Scientist: What surface does the binder cover on this target, a DUF309 domain-containing protein from a Chloroflexota bacterium?

Colleague: A patch of helices and loops mixing aromatic, aliphatic and charged side chains. All structures and changes in binding here are computed, not measured.

Scientist: The target sequence is: MNASTAAPRADHPKLTAALATLASADLGSPCGQPPPPLLEKAIREFNEGEFFEQHETIETLWRAEPGAVRHLYEGILLVGVGLYHTLEKHNFYGACVKLDHGIRLLSVCPVTCHGLDVARLVEDARRARRHLVRLGPDGIARFRRDRVPRIHRVQAVA

The starting minibinder, 87 residues long, is: MLSEDELIHLAMELMADIDDPSKEMFDKIEKAKKEGKEPKDLVEYVKKNFGIDVRAYIEEYGEIPTDEEAEMVILYMVEMYKRQNKR

Here is the predicted structure of the unmutated complex.
């Protein structure tokens, strides 16, 4: 059976639509705002390894946001769900899909949004997914905790 | 008209969306196939007993699957579950 490491031949239609929305959107104004309180809560949960909880928190924010910036929240949600599948469910195939989808959404977002270092999250999530893929379905229980991404704020620079 | 790679990908997508996969569920599905259920009957068995509508899922991707194609997605899911849950 071919593992999910190969490029998918057909994307989920919702992912295709979200990528198209992001590609045509200007996120400068919403990304320049401070993070909403629910996003701050979801980031804390993500960084504390509470991936099921962050999924519930950020899904609420995502549903309430009508603008294209909702796809930033969706990207964070999907990375967190991928980590939940990796660490808690040991669902290798689901984890690979969710991490891929989250990474792809975040990759077309601005490199900074709501003061978050989105580019670093993308980089760290890619590293996590590569680690997962190298482990394979038989090795998922050996996923290293030091490969779990964290969400970082951009540092104030003089 | 779906290729093997496309069926495998759909199975991976569905594995990510199942709320509560269990060994018991996949064991029952595999047993039903081994007991000789035809593709249509296996697809319906999975929908009725576990609430997983594989045909509707594939149709969301814009494809109209044959019964055999829908069954193949289910069987790939069984194999995926077995591989990721080895000890």
């Amino acid at each position: 059976m071919n593992a999910s490491t190969a490029a998918p031949r057909a994307d989920h239609p919702k992912l295709t639509a979200a990528l198209a929305t992001l590609a045509s959107a200007d996120l400068g104004s919403p990304c320049g705002q401070p993070p909403p309180p629910l996003l701050e809560k979801a980031i804390r949960e993500f960084n504390e390894g509470e991936f099921f909880e962050q999924h519930e928190t950020i899904e609420t924010l995502w549903r309430a946001e009508p603008g294209a910036v909702r796809h930033l929240y969706e990207g964070i949600l999907l990375v967190g769900v991928g980590l939940y599948h990796t660490l808690e469910k040991h669902n290798f195939y689901g984890a690979c899909v969710k991490l891929d989808h989250g990474i792809r959404l975040l990759s077309v977002c601005p490199v900074t949004c709501h003061g978050l270092d989105v580019a670093r999250l993308v980089e760290d999530a890619r590293r996590a997914r590569r680690h997962l893929v190298r482990l394979g379905p038989d090795g998922i229980a050996r996923f290293r905790r030091d490969r779990v991404p964290r969400i970082h704020r951009v540092q104030a620079v003089a | 008209m779906l290729s093997e790679d496309e069926l495998i990908h759909l199975a991976m997508e569905l594995m990510a969306d199942i709320d509560d996969p269990s060994k018991e569920m996949f064991d029952k599905i595999e047993k039903a196939k081994k007991e000789g259920k035809e593709p249509k009957d296996l697809v319906e068995y999975v929908k009725k007993n576990f609430g997983i509508d594989v045909r509707a899922y594939i149709e969301e991707y814009g494809e109209i699957p044959t019964d055999e194609e829908a069954e193949m997605v289910i069987l790939y899911m069984v194999e995926m579950y077995k591989r990721q849950n080895k000890r």

The first round substitutes M to F at position 15, in the binder's first helix. Stronger candidate or weaker?

Colleague: Stronger, by prediction, so it becomes the running best. The start has no reliable placement to compare, but F15 rests against the target's Y93. Pairing aromatic rings may help settle the binder.

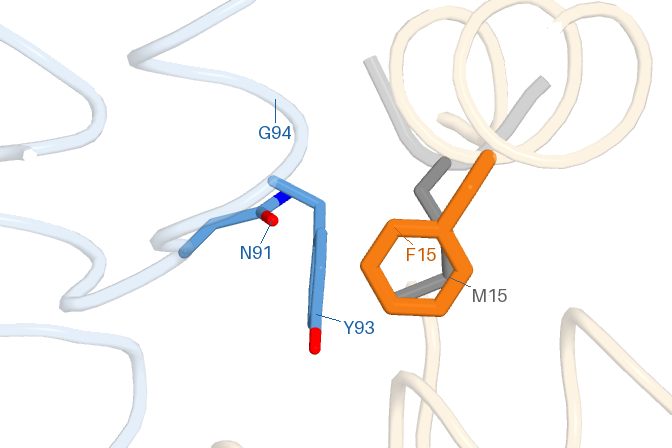
M to F at position 15 near target N91, Y93 and G94, with the old side chain gray, the new orange and target residues blue. Throughout, dashed lines are the polar contacts of just the one model drawn; only those that persist from model to model count as bonds in the text.

Scientist: Next come M to I at 12, R to K at 83 and R to L at 87. Binder M12 touches target Y93 and V97, R83 touches target P137, and R87 has no steady partner. Is complex formation favoured?

Colleague: Strongly disfavoured in the prediction, so we discard them. No dependable binding position remains. Branched isoleucine may lack methionine's reach, though any of the three could be responsible.

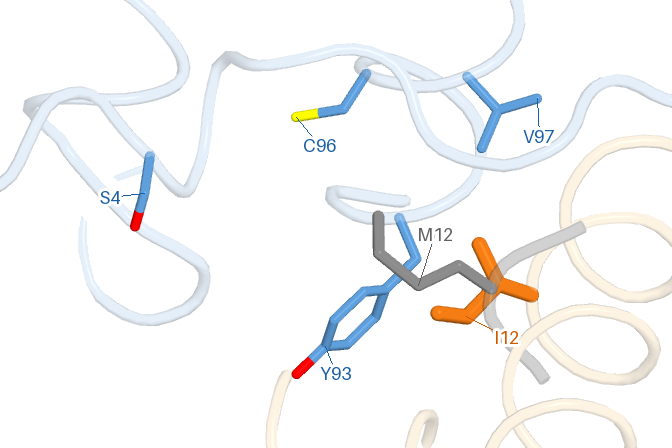
M to I at position 12 near target Y93, C96 and V97.

Scientist: Would I to E at 64, a loop position without steady target contact, hurt the grip?

Colleague: No, it should improve it, by prediction, and it stays. E64 has no regular partner either, so contacts don't explain the gain.

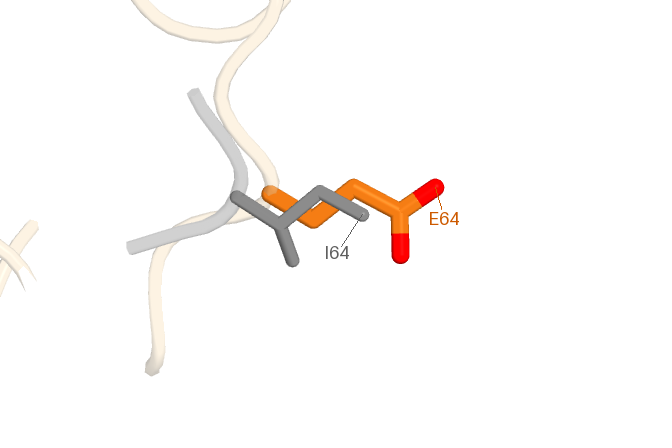
I to E at position 64, with no target residue near enough to draw.

Scientist: Suppose we take Q to R at 84 and K to M at 86. In the fifth helix, Q84 hydrogen-bonds to target N91 and the backbone of F92 and Y93; K86 grazes target D138. An upgrade?

Colleague: No, a large predicted downgrade, and both go. The binder's placement becomes uncertain. Glutamine both donates and accepts hydrogen bonds, which arginine's side chain cannot, so I suspect position 84.

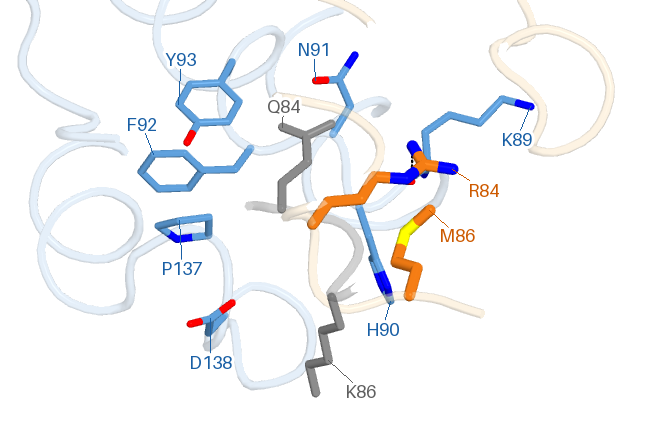
Q to R at 84 and K to M at 86 near target N91, F92, Y93 and D138.

Scientist: Now H to N at 9 and A to G at 16, both in the first helix. H9 hydrogen-bonds to the backbone of target A10, and A16 sits against target G94 and V97. Stronger or weaker?

Colleague: Much weaker, the prediction suggests, so neither stays. No convincing complex emerges. Glycine removes a packing methyl group and can loosen a helix, but the two effects are entangled.

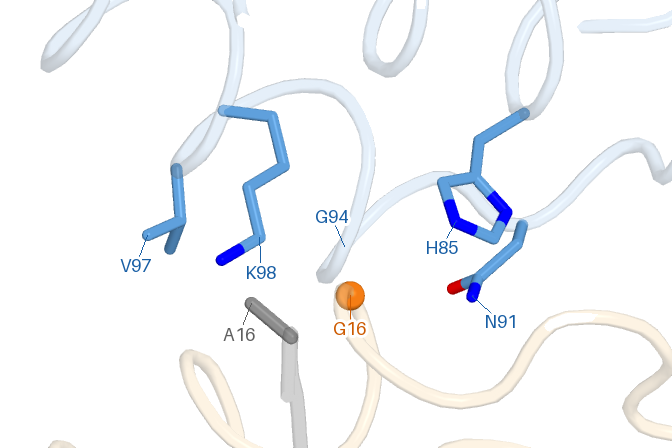
A to G at position 16 near target H85, G94 and V97.

Scientist: What about H to N at 9 with E to L at 6 and I to M at 18? Neither E6 nor the loop residue I18 has a steady target contact. Favoured or disfavoured?

Colleague: Predicted to be disfavoured, so the running best stands. N9 keeps the backbone bond to target A10 but loses histidine's packing there. L6 now touches A10, while M18 finds no partner. The lost packing might matter.

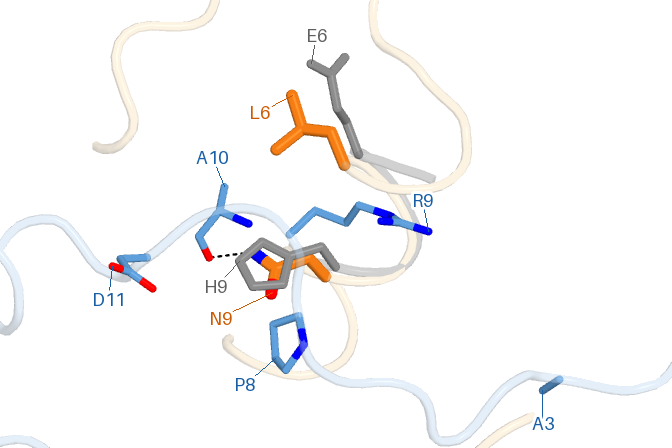
H to N at 9 and E to L at 6 near target R9, A10 and D11.

Scientist: Would A to G at 16 alone, removing the methyl beside target G94 and V97, hurt the grip?

Colleague: Yes, predicted binding weakens sharply, and we keep alanine. G16 forms a backbone hydrogen bond to target H85, and binder F15 gains contact with N91. With these neighbours, that apparently cannot repay the lost packing or helix stability.

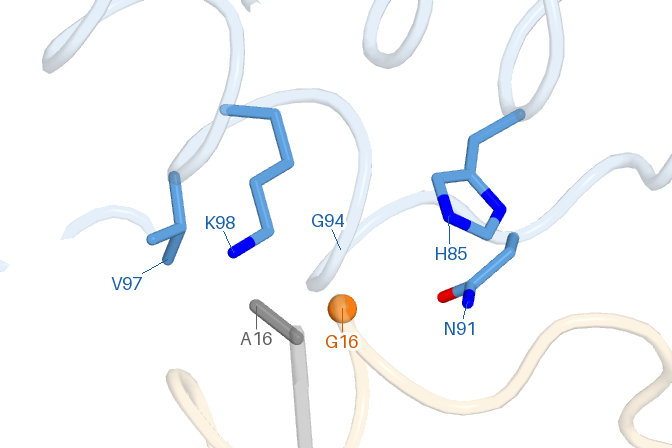
A to G at position 16 near target H85, N91, G94 and V97.

Scientist: Take F to Y at 15 and Y to H at 61. F15 meets target Y93, while Y61, in the fourth helix, lies along target A10, D11, H12 and P13. Is that an upgrade?

Colleague: No, a steep computed downgrade, so both are dropped. Y15 keeps Y93 and adds N91, but H61 reaches only H12 and P13. The smaller ring probably covers too little, though tyrosine's added hydroxyl at 15 could also cost something.

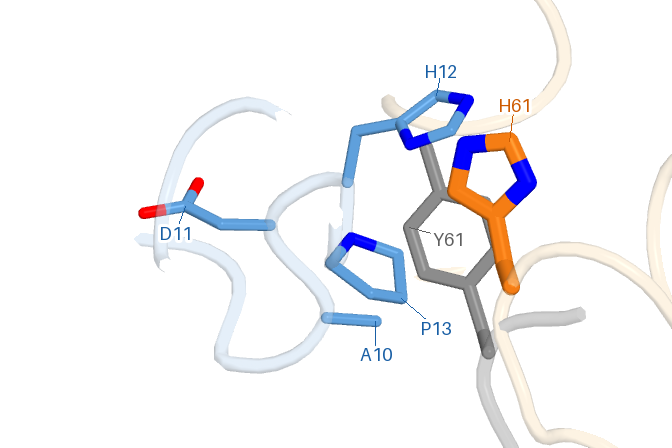
Y to H at position 61 near target A10, D11, H12 and P13.

Scientist: Consider A to V at 16, D to I at 17 and E to Y at 60. A16 contacts target G94 and V97, D17 hydrogen-bonds to H12 and forms a salt bridge with K98, and E60 brushes P13. Stronger or weaker?

Colleague: Far weaker in the model, with no settled placement, so none stays. Valine may crowd a tight spot, and isoleucine offers the target's lysine no polar partner, but neither cause is isolated.

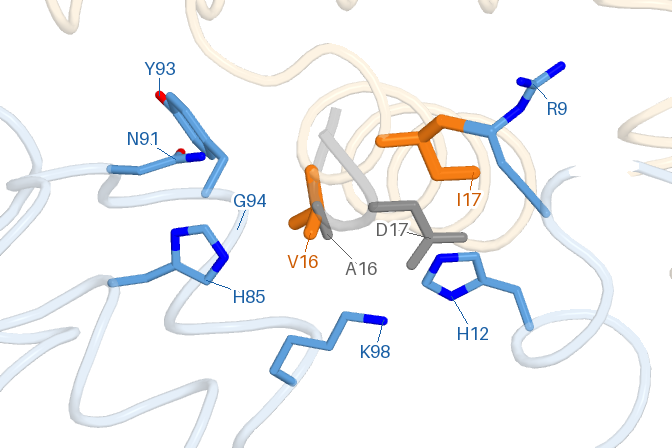
A to V at 16 and D to I at 17 near target H12, G94 and K98.

Scientist: How about Y to D at 61 and K to D at 86? Y61 covers target A10 through P13, and K86 skims D138. Is the complex favoured?

Colleague: Heavily disfavoured, by prediction, and we leave both behind. The binder has no clear docking position. Aspartate lacks tyrosine's broad face, and the new negative charges might repel target D11 and D138.

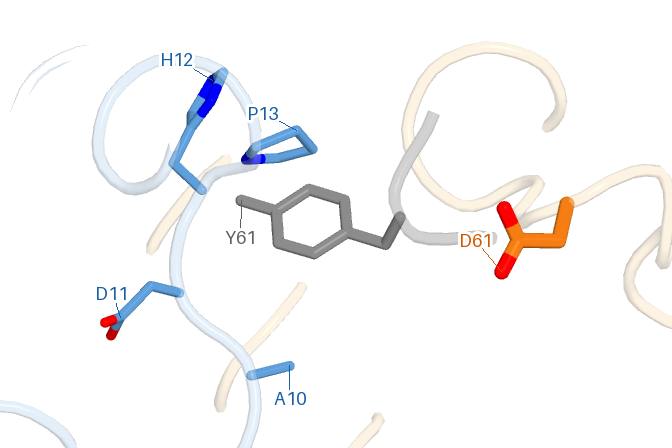
Y to D at position 61, laid onto the earlier design's pose, near target A10, D11, H12 and P13.

Scientist: Now A to G at 16, D to N at 17 and P to L at 21. A16 still meets target G94 and V97, D17 pairs with H12 and K98, and the loop residue P21 just reaches N91. Would these hurt the grip?

Colleague: No, the predicted grip improves, and all three join the running best. G16's backbone bonds to target H85, N17 hydrogen-bonds to K98, and L21 nestles against N91. Binder F15 gains a backbone bond to N91, and D19 bonds to target Y84. Binder H9 loses its bond to A10, while E13 trades its bond to H101 for packing. Since glycine alone fares badly, its new neighbours presumably let this stretch sit differently.

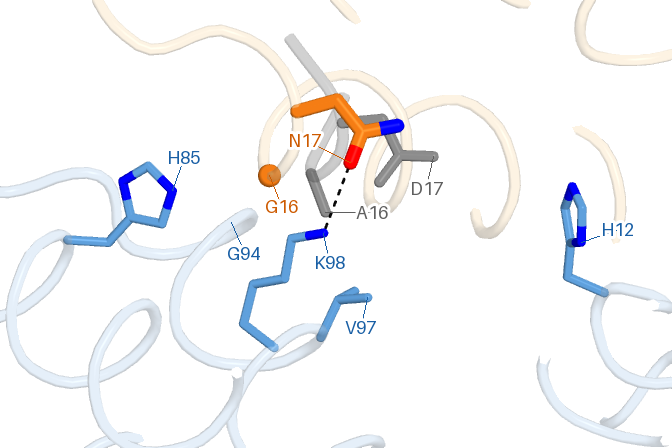
A to G at 16 and D to N at 17 near target H12, H85 and K98.

Scientist: Suppose we swap in E to L at 6 and I to M at 18. E6 now leans on target R9, and I18 lightly touches H85 and N91. An upgrade?

Colleague: Yes, a predicted upgrade, and both stay. L6 grazes target A10, M18 keeps those light touches, and binder Y61 gains a hydrogen bond to the backbone of H12. Such small changes explain little. The pair's earlier setback came with N9 and different neighbours.

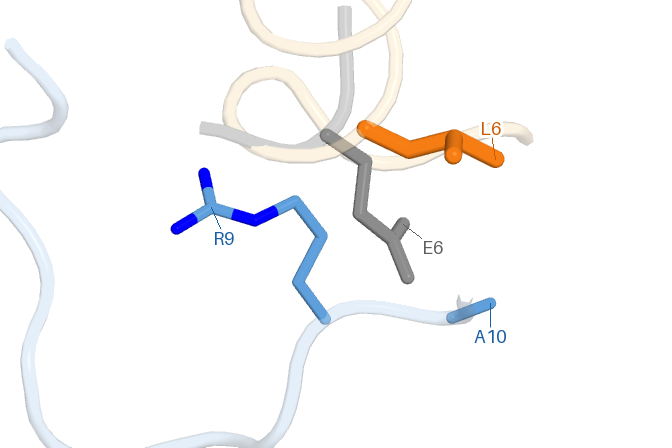
E to L at position 6 near target R9 and A10.

Scientist: Next are S to E at 3, H to N at 9 and L to I at 10. Only H9 has steady contacts, packing and hydrogen-bonding with target R9. Stronger or weaker?

Colleague: Stronger, the model suggests, so all three carry forward. N9 only brushes target A10 and V97, E3 and I10 have no steady partners, and binder M12 gains contact with A3. The helix may sit a little differently, but no single substitution earns the credit.

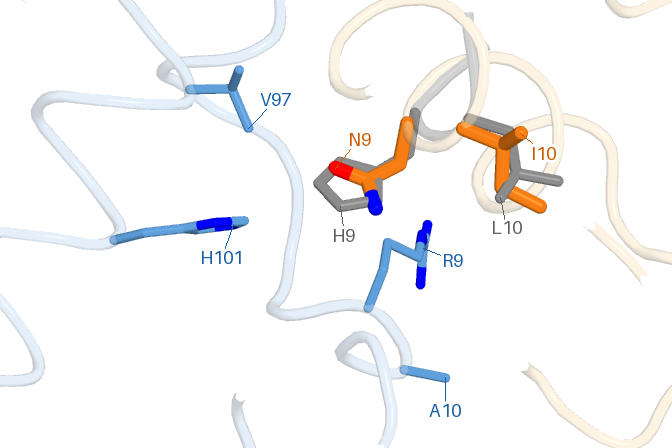
H to N at 9 and L to I at 10 near target R9, A10, V97 and H101.

Scientist: E13, in the first helix, lies against target H101. Does E to Y at 13 favour the complex?

Colleague: It is predicted to disfavour it greatly, so glutamate stays. Y13 touches target H12 and H101, but binder I8 loses M1, M12 loses A3, and Y57 loses H12. The bulky ring seems to displace its neighbours' contacts.

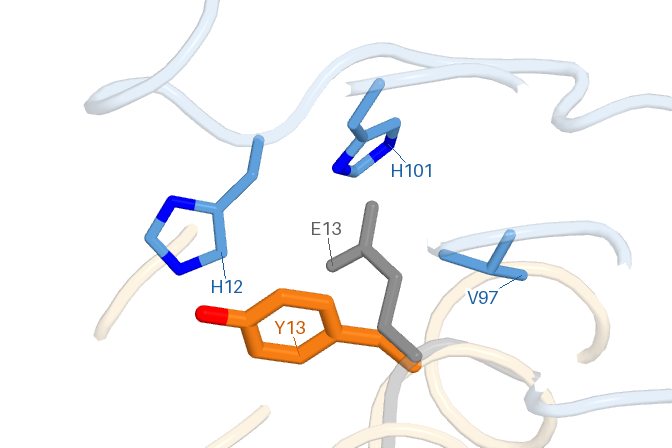
E to Y at position 13 near target H12, V97 and H101.

Scientist: Would L to E at 6, N to D at 17 and M to A at 18 hurt the grip? L6 skims target A10, N17 bonds to K98, and M18 grazes H85 and N91.

Colleague: Yes, badly, by prediction, so they are dropped. D17 restores the salt bridge to K98, but E6 has no steady partner, A18 only grazes H85, and binder L21 loses N91. Lost packing may outweigh the charge pair.

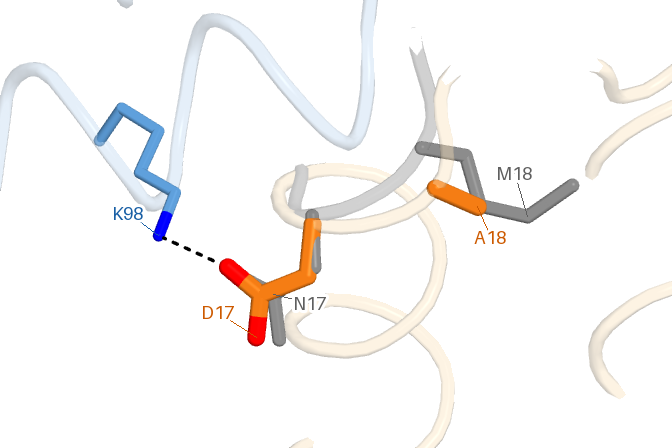
N to D at 17 and M to A at 18, with target K98.

Scientist: Take E to W at 13, M to L at 18 and Q to L at 84. E13 meets target H101, M18 brushes H85 and N91, and Q84 has its hydrogen bonds around N91 plus contact with P137. An upgrade?

Colleague: No, a severe predicted downgrade, with no trustworthy placement, so none stays. Leucine cannot make glutamine's side-chain hydrogen bonds, and tryptophan may crowd position 13 as tyrosine seems to. Their shares are unknown.

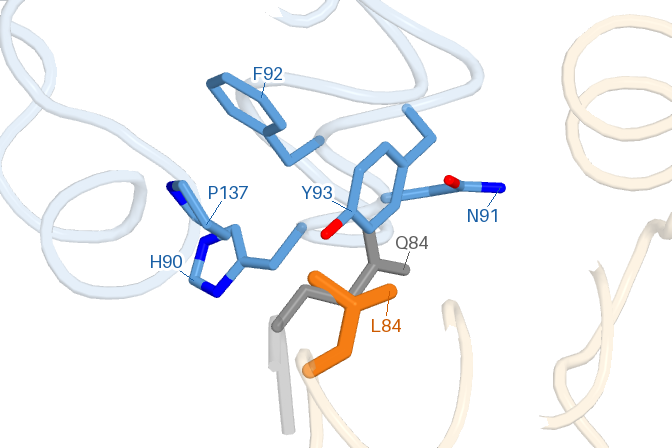
Q to L at position 84 near target N91, F92, Y93 and P137.

Scientist: Which design is best overall?

Colleague: The one from round thirteen, predicted to bind far better than the start, with a confident interface: MLEEDLLINIAMELFGNMDDLSKEMFDKIEKAKKEGKEPKDLVEYVKKNFGIDVRAYIEEYGEEPTDEEAEMVILYMVEMYKRQNKR

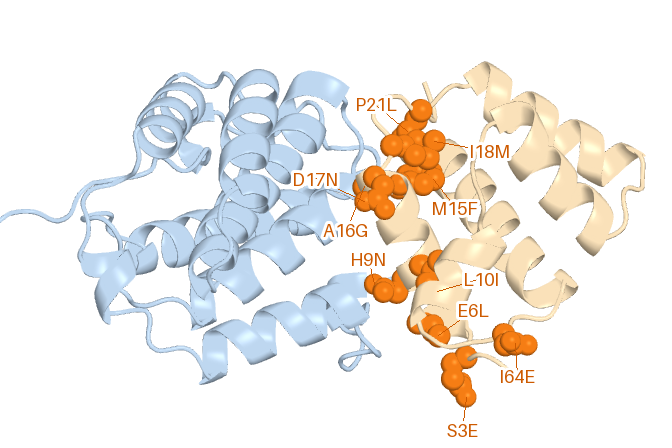
The whole final complex, target pale blue and binder pale orange, with side chains that differ from the start as orange spheres.

Scientist: So what does this target want?

Colleague: The predictions favour hydrophobic cover for target Y93, from binder F15, M12 and M80, and a glutamine at 84 bonding to N91 and the following backbone. They favour a broad aromatic at 61 across target D11 to P13, with binder Y57 and E60 against H12. Binder G16, N17 and L21 work as a set, meeting target H85, K98 and N91, while binder D20 pairs with K89.

They argue against large rings at 13 and against glycine at 16 without its accompanying substitutions. Shrinking 61 or replacing Q84 also looks risky, although those changes only appear in combination with others.